# A helical minibinder against NADH-quinone oxidoreductase subunit C

The starting design was a 68-residue minibinder that laid two helices and a C-terminal tail against NADH-quinone oxidoreductase subunit C from Chloroflexota. All structures and binding effects described here came from computation, and none was measured.

Target sequence: MTTVTSGSALAQAIQGSFPTAVTEVYSTAVVLDASAIVGVCGYLKDAPDLAFDYLADLTAVDYIDYFEVVYQLLSMGRNASATLKVRCQGRKALAVPSVTGVWHAANFLEREVYDLFGIDFPGHPDLRRIMLFEGFPGHPLRKDFLEFDHRTIAAAAQERE

Starting binder: MSKTRKELVKIKDKLRIILYKLIKIAKKLAKKNPDSEELYKIVKLIYKIAKKIQKLSRKIIKIPINID

Computed backbone of the complex, before any changes:
């Protein structure tokens, strides 16, 4: 049975080296400032007593007022899991630094989130759309997707000849 | 729970495949007739599938991961 690292234990592990990174603590997760995500992830992976060496999932949720990127981590040697969250306020210019430098598994997962939610990942080596064509107006997993003028879909498709 | 995390991930993956197919149809329809009622219907269906995918994602992130 995999041990779930509590939000309070995770915050304690993080706050010693990153005193301003944790913005909220939940029972099984912590919310981090976006600017801290790469440094904290590197620390969680490399610190011998933490050793979160596997990125099991990277997803996003549209809560309308903000977007939330969710990172689910595993320490394979300690049989432990941890959950990190980063919030992006608003609906425009959404960016969270890429963690591809920490785990190679982040490459495809960040591209999928970019494609479907429109969250940018600065530092990603090849951030391009996987499912949709370039210039497709909108992101299907956003709740305001149907508010786009669908005639812009046709213009983008015609211009890509 | 009635369904495991793995079962929910499989359902989500199937919905992603459907979403991809609908987007391909929308692309073809948009090239033919950008004002068509058929394009509008396909875009509405894309939205419905996307909403289902997001509801599954919210359920999945609440379920503890088990390595074994």

On binder helix 1, R5 hydrogen-bonded to target Q72, R16 formed a salt bridge with target E112, and Y20, I23 and K27 lay along target M131, L132 and F133. Helix 2 ran past target I153, F145 and L141 to the strand residues V61 and V70. The tail ended near the target's N-terminus, with binder I67 against target T2, L74, M76 and N79.

Each step made one or two substitutions in the parent sequence, meaning the best design up to then.

## The helical faces and the tail

Step 1 changed K to M at position 44 and I to L at position 46, both in helix 2. Relative to the parent sequence, the predicted interaction was neither stronger nor weaker. M44 reached target L146, where lysine had lacked a steady partner, but L46 only grazed target F145, against which isoleucine had packed. A hydrophobic gain and loss may have cancelled, and neither substitution was kept.

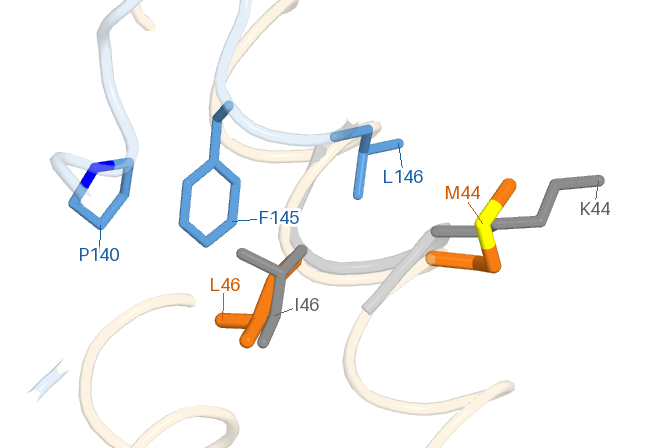
K to M at position 44 and I to L at position 46 near target P140, F145 and L146, with old side chains gray, new ones orange and target residues blue. Here and below, any dashes link polar atoms that lie close in one sampled model; only those that persist from model to model count as bonds in the text.

Step 2 evaluated I to Y at position 23 in helix 1 and I to N at position 65 in the tail, which hurt predicted binding. I23 had rested on target L132, and I65 on target Q72 and L74. The variant could not be placed reliably and was dropped. Tyrosine's bulk or asparagine's polarity could have disturbed that packing, but the two effects were not separable.

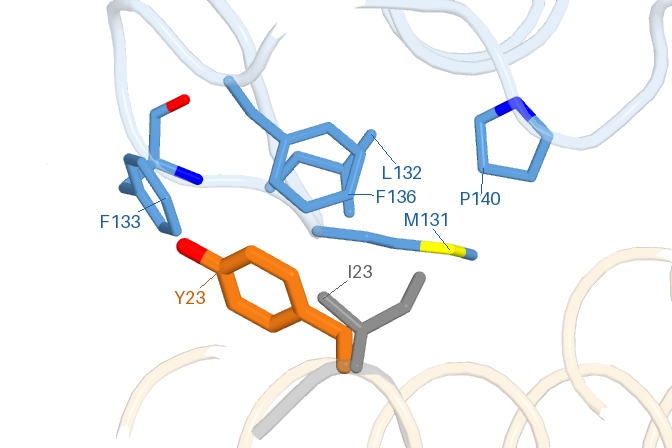
I to Y at position 23, overlaid on the earlier design's pose, near target M131, L132 and F133.

In step 3, Y to F at position 47 and I to T at position 61, both in helix 2, left the modelled binder about as sticky as before. F47 stayed on target F145 while trading target L146 for E147 and F148. T61, β-branched like isoleucine, retained target V70 and added target V61. Contacts also appeared elsewhere, including a salt bridge from binder K44 to target E147, but the rearrangement brought no net benefit and the parent sequence stood.

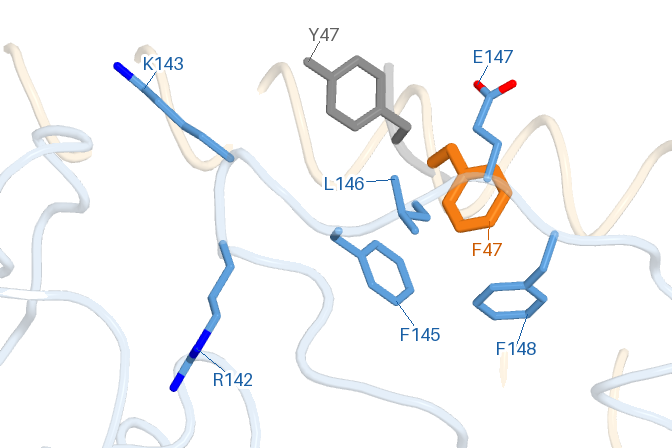
Y to F at position 47 beside target F145, L146, E147 and F148.

Step 4 changed Y to L at position 40 in helix 2 and N to Q at position 66 in the tail, making the predicted interaction stronger. Position 40 had no stable target contact either way. N66 had hydrogen-bonded to target T2, and the longer glutamine both bonded to its backbone and packed against it. Elsewhere, binder L19 picked up target M131 and binder K27 reached target A157, while I65 and I67 gave up some packing. Glutamine's reach was a plausible contributor, though never tested alone. Both substitutions were carried forward.

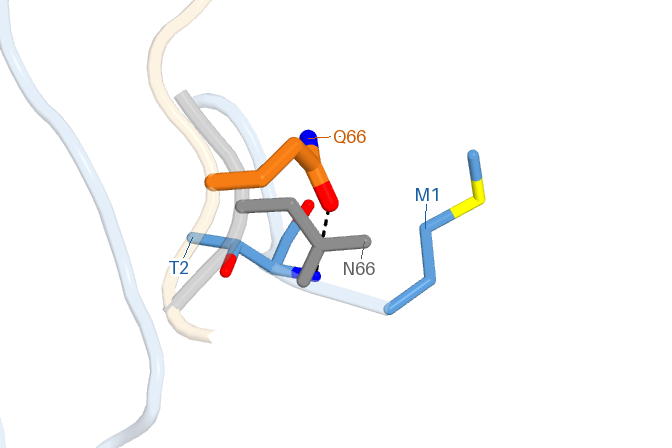
N to Q at position 66 beside target M1 and T2.

Binding was evaluated in step 5 for I to W at position 61 and I to L at position 67, which hurt the prediction badly. I61 had sat on target V70, while I67 had made a backbone hydrogen bond to target T2 and nestled against target L74, M76 and N79. No dependable binding mode emerged, and the pair was discarded. Tryptophan may have been too large for the end of helix 2, or leucine's different branching may have fitted the tail's site poorly.

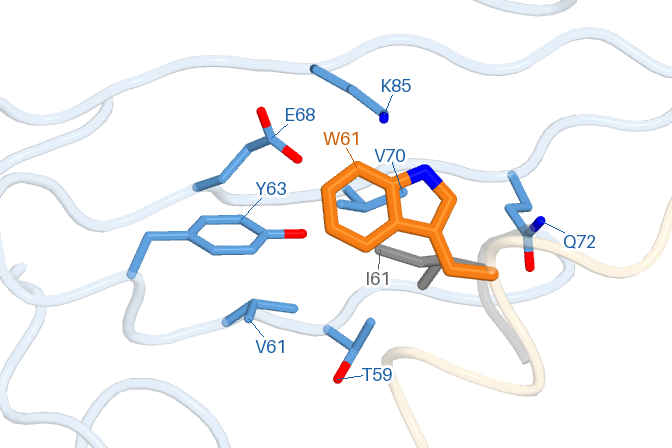
I to W at position 61, superimposed on the earlier design's pose, near target T59, V61, V70 and Q72.

Step 6 combined L to Q at position 19 in helix 1 with Q to E at position 54 in helix 2, rendering the binder less sticky in the model. L19 had packed against target M131, and Q54 had hydrogen-bonded to the backbone of target L141. The variant's placement was uncertain, but glutamine would offer a poorer hydrophobic surface, and charged glutamate lacks the amide's hydrogen-bond donor. Either could have mattered, and neither was retained.

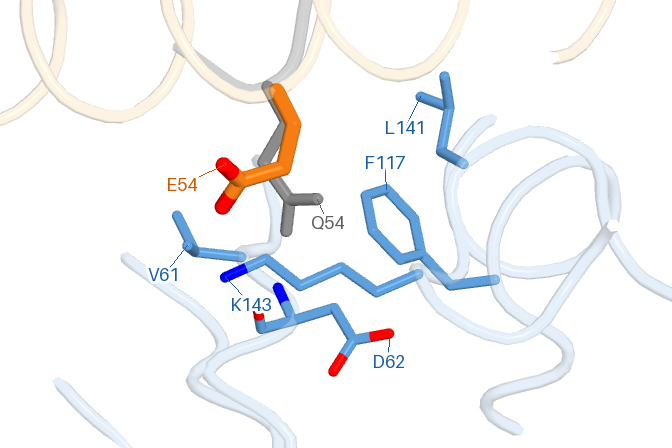
Q to E at position 54 near target F117, L141 and K143.

Step 7 tried K to M at position 44 alone, and the computed interaction was about as strong as the parent sequence's. Methionine again found target L146, where lysine had no lasting contact. Meanwhile binder L19 shifted from target M131 to L116, and binder K31 lost target A157. The added hydrophobic contact apparently bought little overall, so lysine stayed.

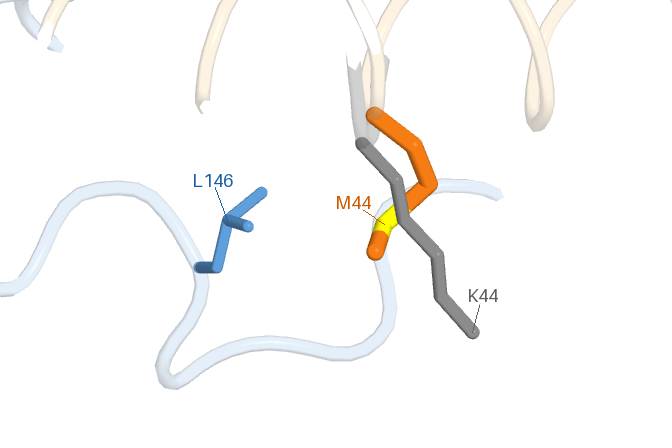
K to M at position 44 beside target L146.

Step 8 tested R to N at position 5 in helix 1 and I to Y at position 67, which greatly hurt predicted binding. R5 had formed a salt bridge with target D57 and a hydrogen bond to target Q72, and the short, neutral asparagine could not supply that charge pairing. Tyrosine may also have crowded isoleucine's site at target L74, M76 and N79. With no trustworthy pose, both explanations remained guesses. The pair was rejected.

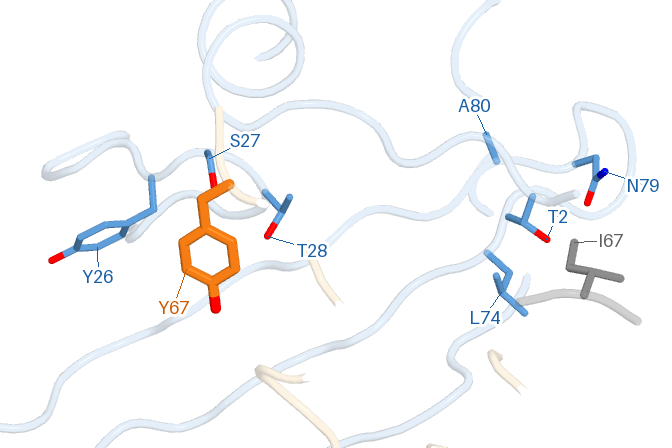
I to Y at position 67, overlaid on the earlier design's pose, near target T2, T28, L74 and N79.

## The connecting loop and the middle of the interface

In step 9, P to L at position 34, in the loop between the helices, made the modelled binder stickier and was kept. Proline had touched target A154, whereas leucine had no steady partner, so the local contacts did not explain the gain. Binder I23 gained target M131 and binder L39 gained target I153, while binder K27 left target A157 and binder R58 lost its hydrogen bond to the backbone of target D62. Removing proline's backbone constraint perhaps let the helices settle differently.

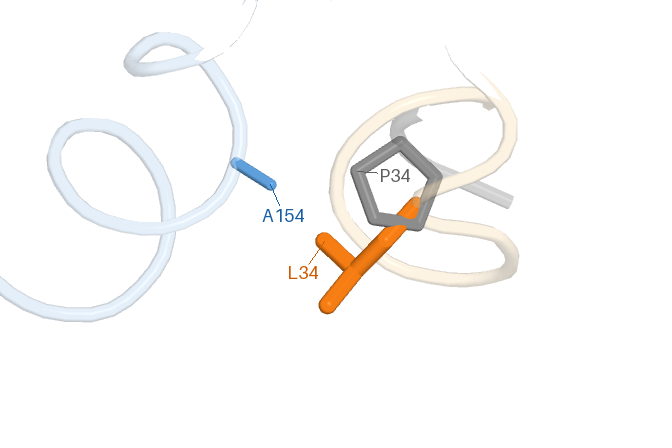
P to L at position 34, shown with target A154.

Step 10 changed Q to E at position 54 and R to I at position 58, weakening the predicted interaction relative to the parent sequence. On paper the charges looked attractive, since E54 formed a salt bridge with target K143 and the like-charged R58 was gone. However, position 54 gave up packing on target F117, and I58 kept target V61 but lost target Y63. Binder L19 also left target M131, and binder Y47 lost a hydrogen bond to the backbone of target K143. These losses seemingly outweighed the salt bridge, and the pair was dropped.

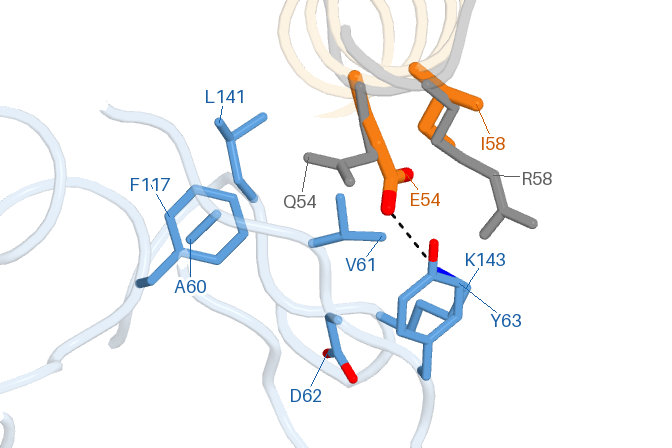
Q to E at position 54 and R to I at position 58 near target V61, Y63, F117 and K143.

Step 11 evaluated K to E at position 27 and Q to M at position 54, which helped computed binding. Position 27 packed against target F133 with either charge, while position 54 moved from target F117 to L141. Methionine's flexible, nonpolar chain plausibly suited that leucine, although the charge reversal could also have contributed. Both joined the parent sequence.

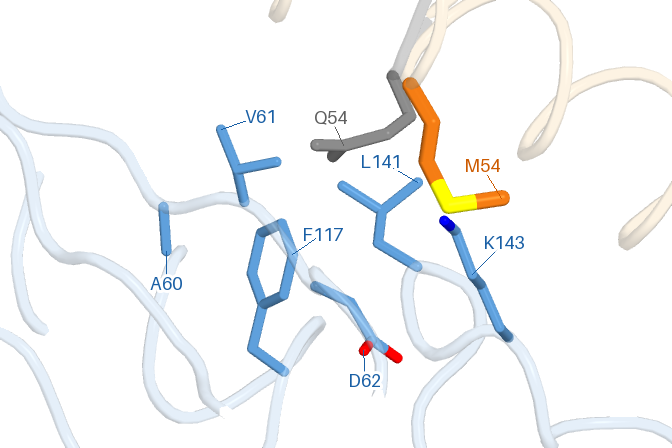
Q to M at position 54 near target F117, L141 and K143.

In step 12, S to L at position 57 rendered the binder stickier in the prediction. Serine, about a helical turn beyond M54, had scarcely reached target T59, whereas leucine packed against it. As the only substitution, it earned the credit, most likely by filling space over the target strand with a larger hydrophobic side chain. L57 was carried forward.

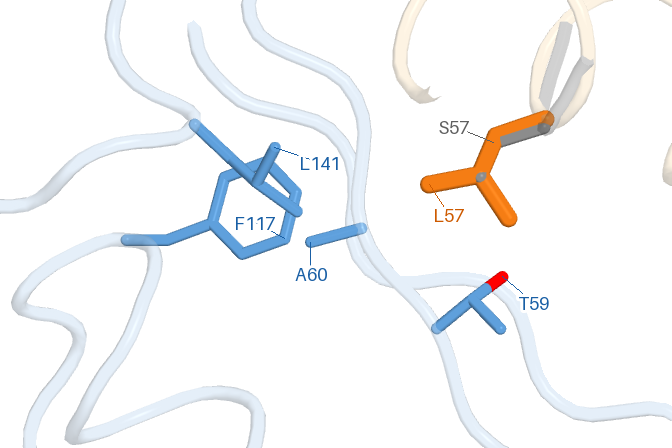
S to L at position 57 near target T59, A60, F117 and L141.

## The tail and the target's strands

Step 13 changed I to D at position 67, making the predicted interaction far weaker than the parent sequence's. Isoleucine had lain against target L74, M76 and N79, with its backbone bonded to target T2, and the variant found no convincing pose. Aspartate would be costly to strip of water in such a largely nonpolar site, which probably explained the loss. I67 stayed, and this step showed that changing it alone could do heavy damage.

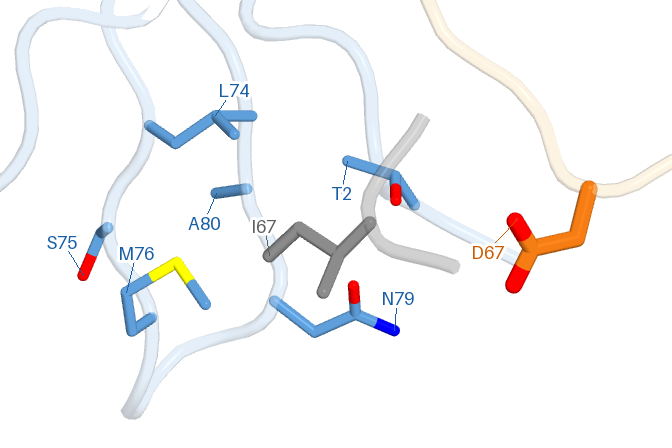
I to D at position 67, placed on the earlier design's pose, near target T2, L74, M76 and N79.

Step 14 tested I to L at position 60, late in helix 2, which neither helped nor hurt modelled binding. Both side chains merely brushed target Q72, so exchanging similar hydrophobic residues presumably changed little that the target could feel. The parent sequence was unchanged.

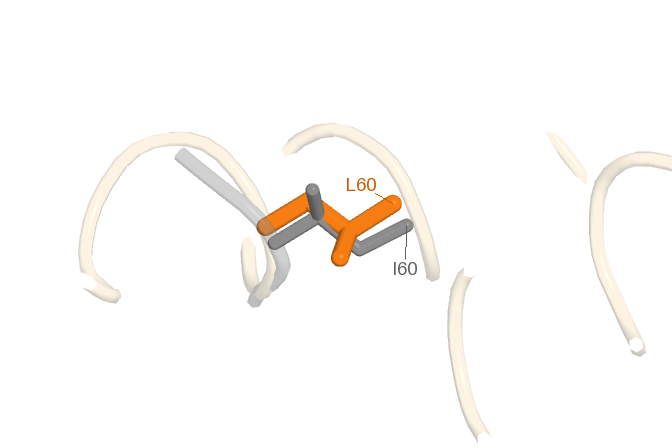
I to L at position 60, with no target residue near enough to draw.

Step 15 paired I to V at position 61 with I to P at position 65, and the binder was predicted to be stickier. Valine kept isoleucine's contact with target V70 and added target V61, and the backbones of binder V61 and I63 now hydrogen-bonded to target Q72. Where I65 had touched only target L74, proline lay against target A56, Q72, L74 and S81. A smaller side chain at the helix end and a stiffer tail may have seated the backbone closer to the strands. Both were kept, with their separate contributions unknown.

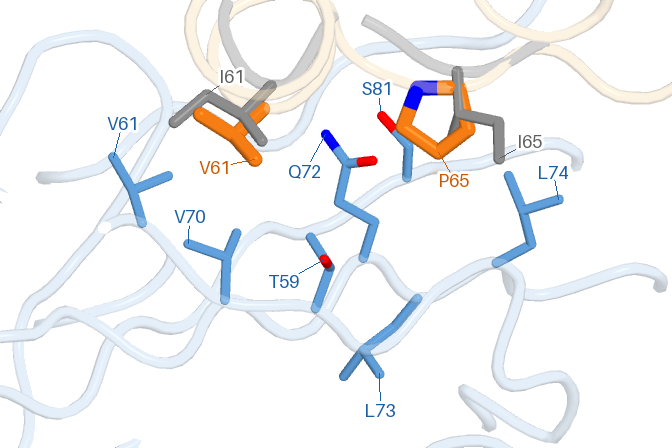
I to V at position 61 and I to P at position 65 near target V61, V70, Q72, L74 and S81.

## Helix 2 and the loop leading into it

Step 16 changed Y to K at position 47 and R to E at position 58, which made the computed interaction weaker. K47 packed against target L146 and F148 and hydrogen-bonded to their backbones, but lost tyrosine's contact with target F145 and its bond to the backbone of target K143. E58 gained a salt bridge to target K143 while giving up target Y63 and the backbone of target D62. Contacts also shifted around target I153. As in step 10, pairing with that lysine apparently failed to repay what was lost, and neither substitution was adopted.

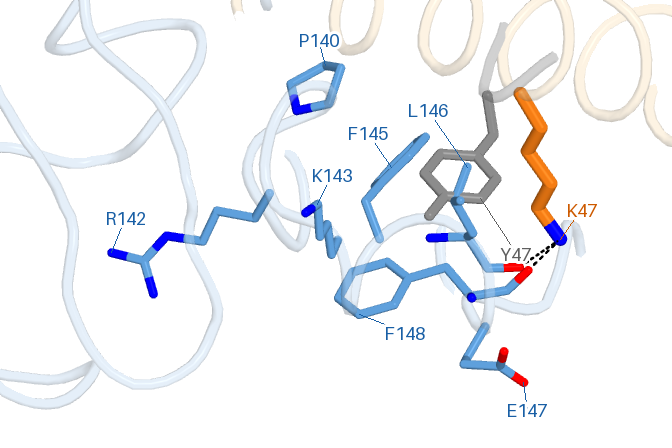
Y to K at position 47 near target K143, F145, L146 and F148.

Binding was evaluated in step 17 for D to L at position 35 in the connecting loop, which hurt the prediction severely. D35 had no regular target contact and the variant could not be positioned with confidence, so contacts offered no explanation. Aspartate often supports turns and helix starts, and it may have done so here. It was retained.

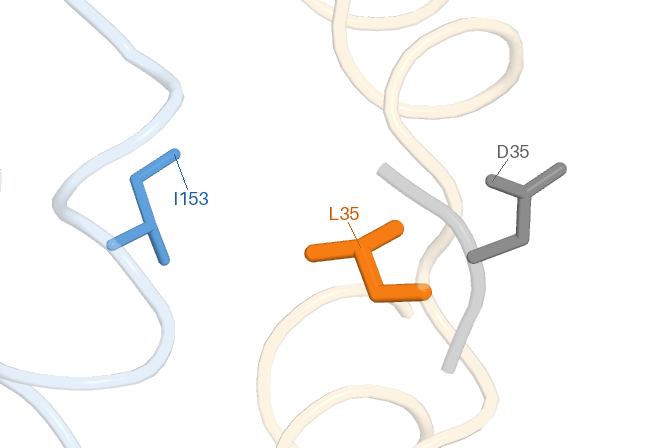
D to L at position 35, overlaid on the earlier design's pose, with target I153.

## The whole interface

The best design was the one from step 15, with predicted binding far better than the start's and a confidently modelled interface. Its new residues were E27, L34, L40, M54, L57, V61, P65 and Q66.

Final binder: MSKTRKELVKIKDKLRIILYKLIKIAEKLAKKNLDSEELLKIVKLIYKIAKKIMKLLRKIVKIPPQID

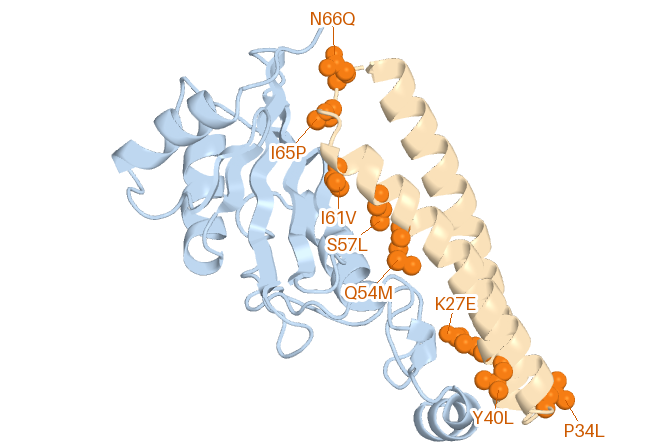
The whole final complex, with the target pale blue, the binder pale orange and side chains that differ from the start as orange spheres.

The predictions favored a largely hydrophobic face on helix 2, with I46 and an aromatic residue at position 47 against target F145, I53 and M54 against target L141, leucine at position 57 over target T59, and a compact β-branched residue at position 61 by target V70. In the tail they favored backbone hydrogen bonds to target Q72 and T2, proline at position 65, glutamine at 66 and especially isoleucine at 67, where every variant tried fared far worse. On helix 1, the favored design used Y20 and I23 to cover target M131 and L132, with R5, R16 and K31 pairing with target D57, E112 and E161.

The clearest things to avoid, by these predictions, were aspartate at position 67 and leucine in place of D35, although leucine next door at position 34 helped. Paired substitutions also argued, less directly, against great bulk at position 61, glutamate at 54, and giving up R58 to relieve its like-charge encounter with target K143.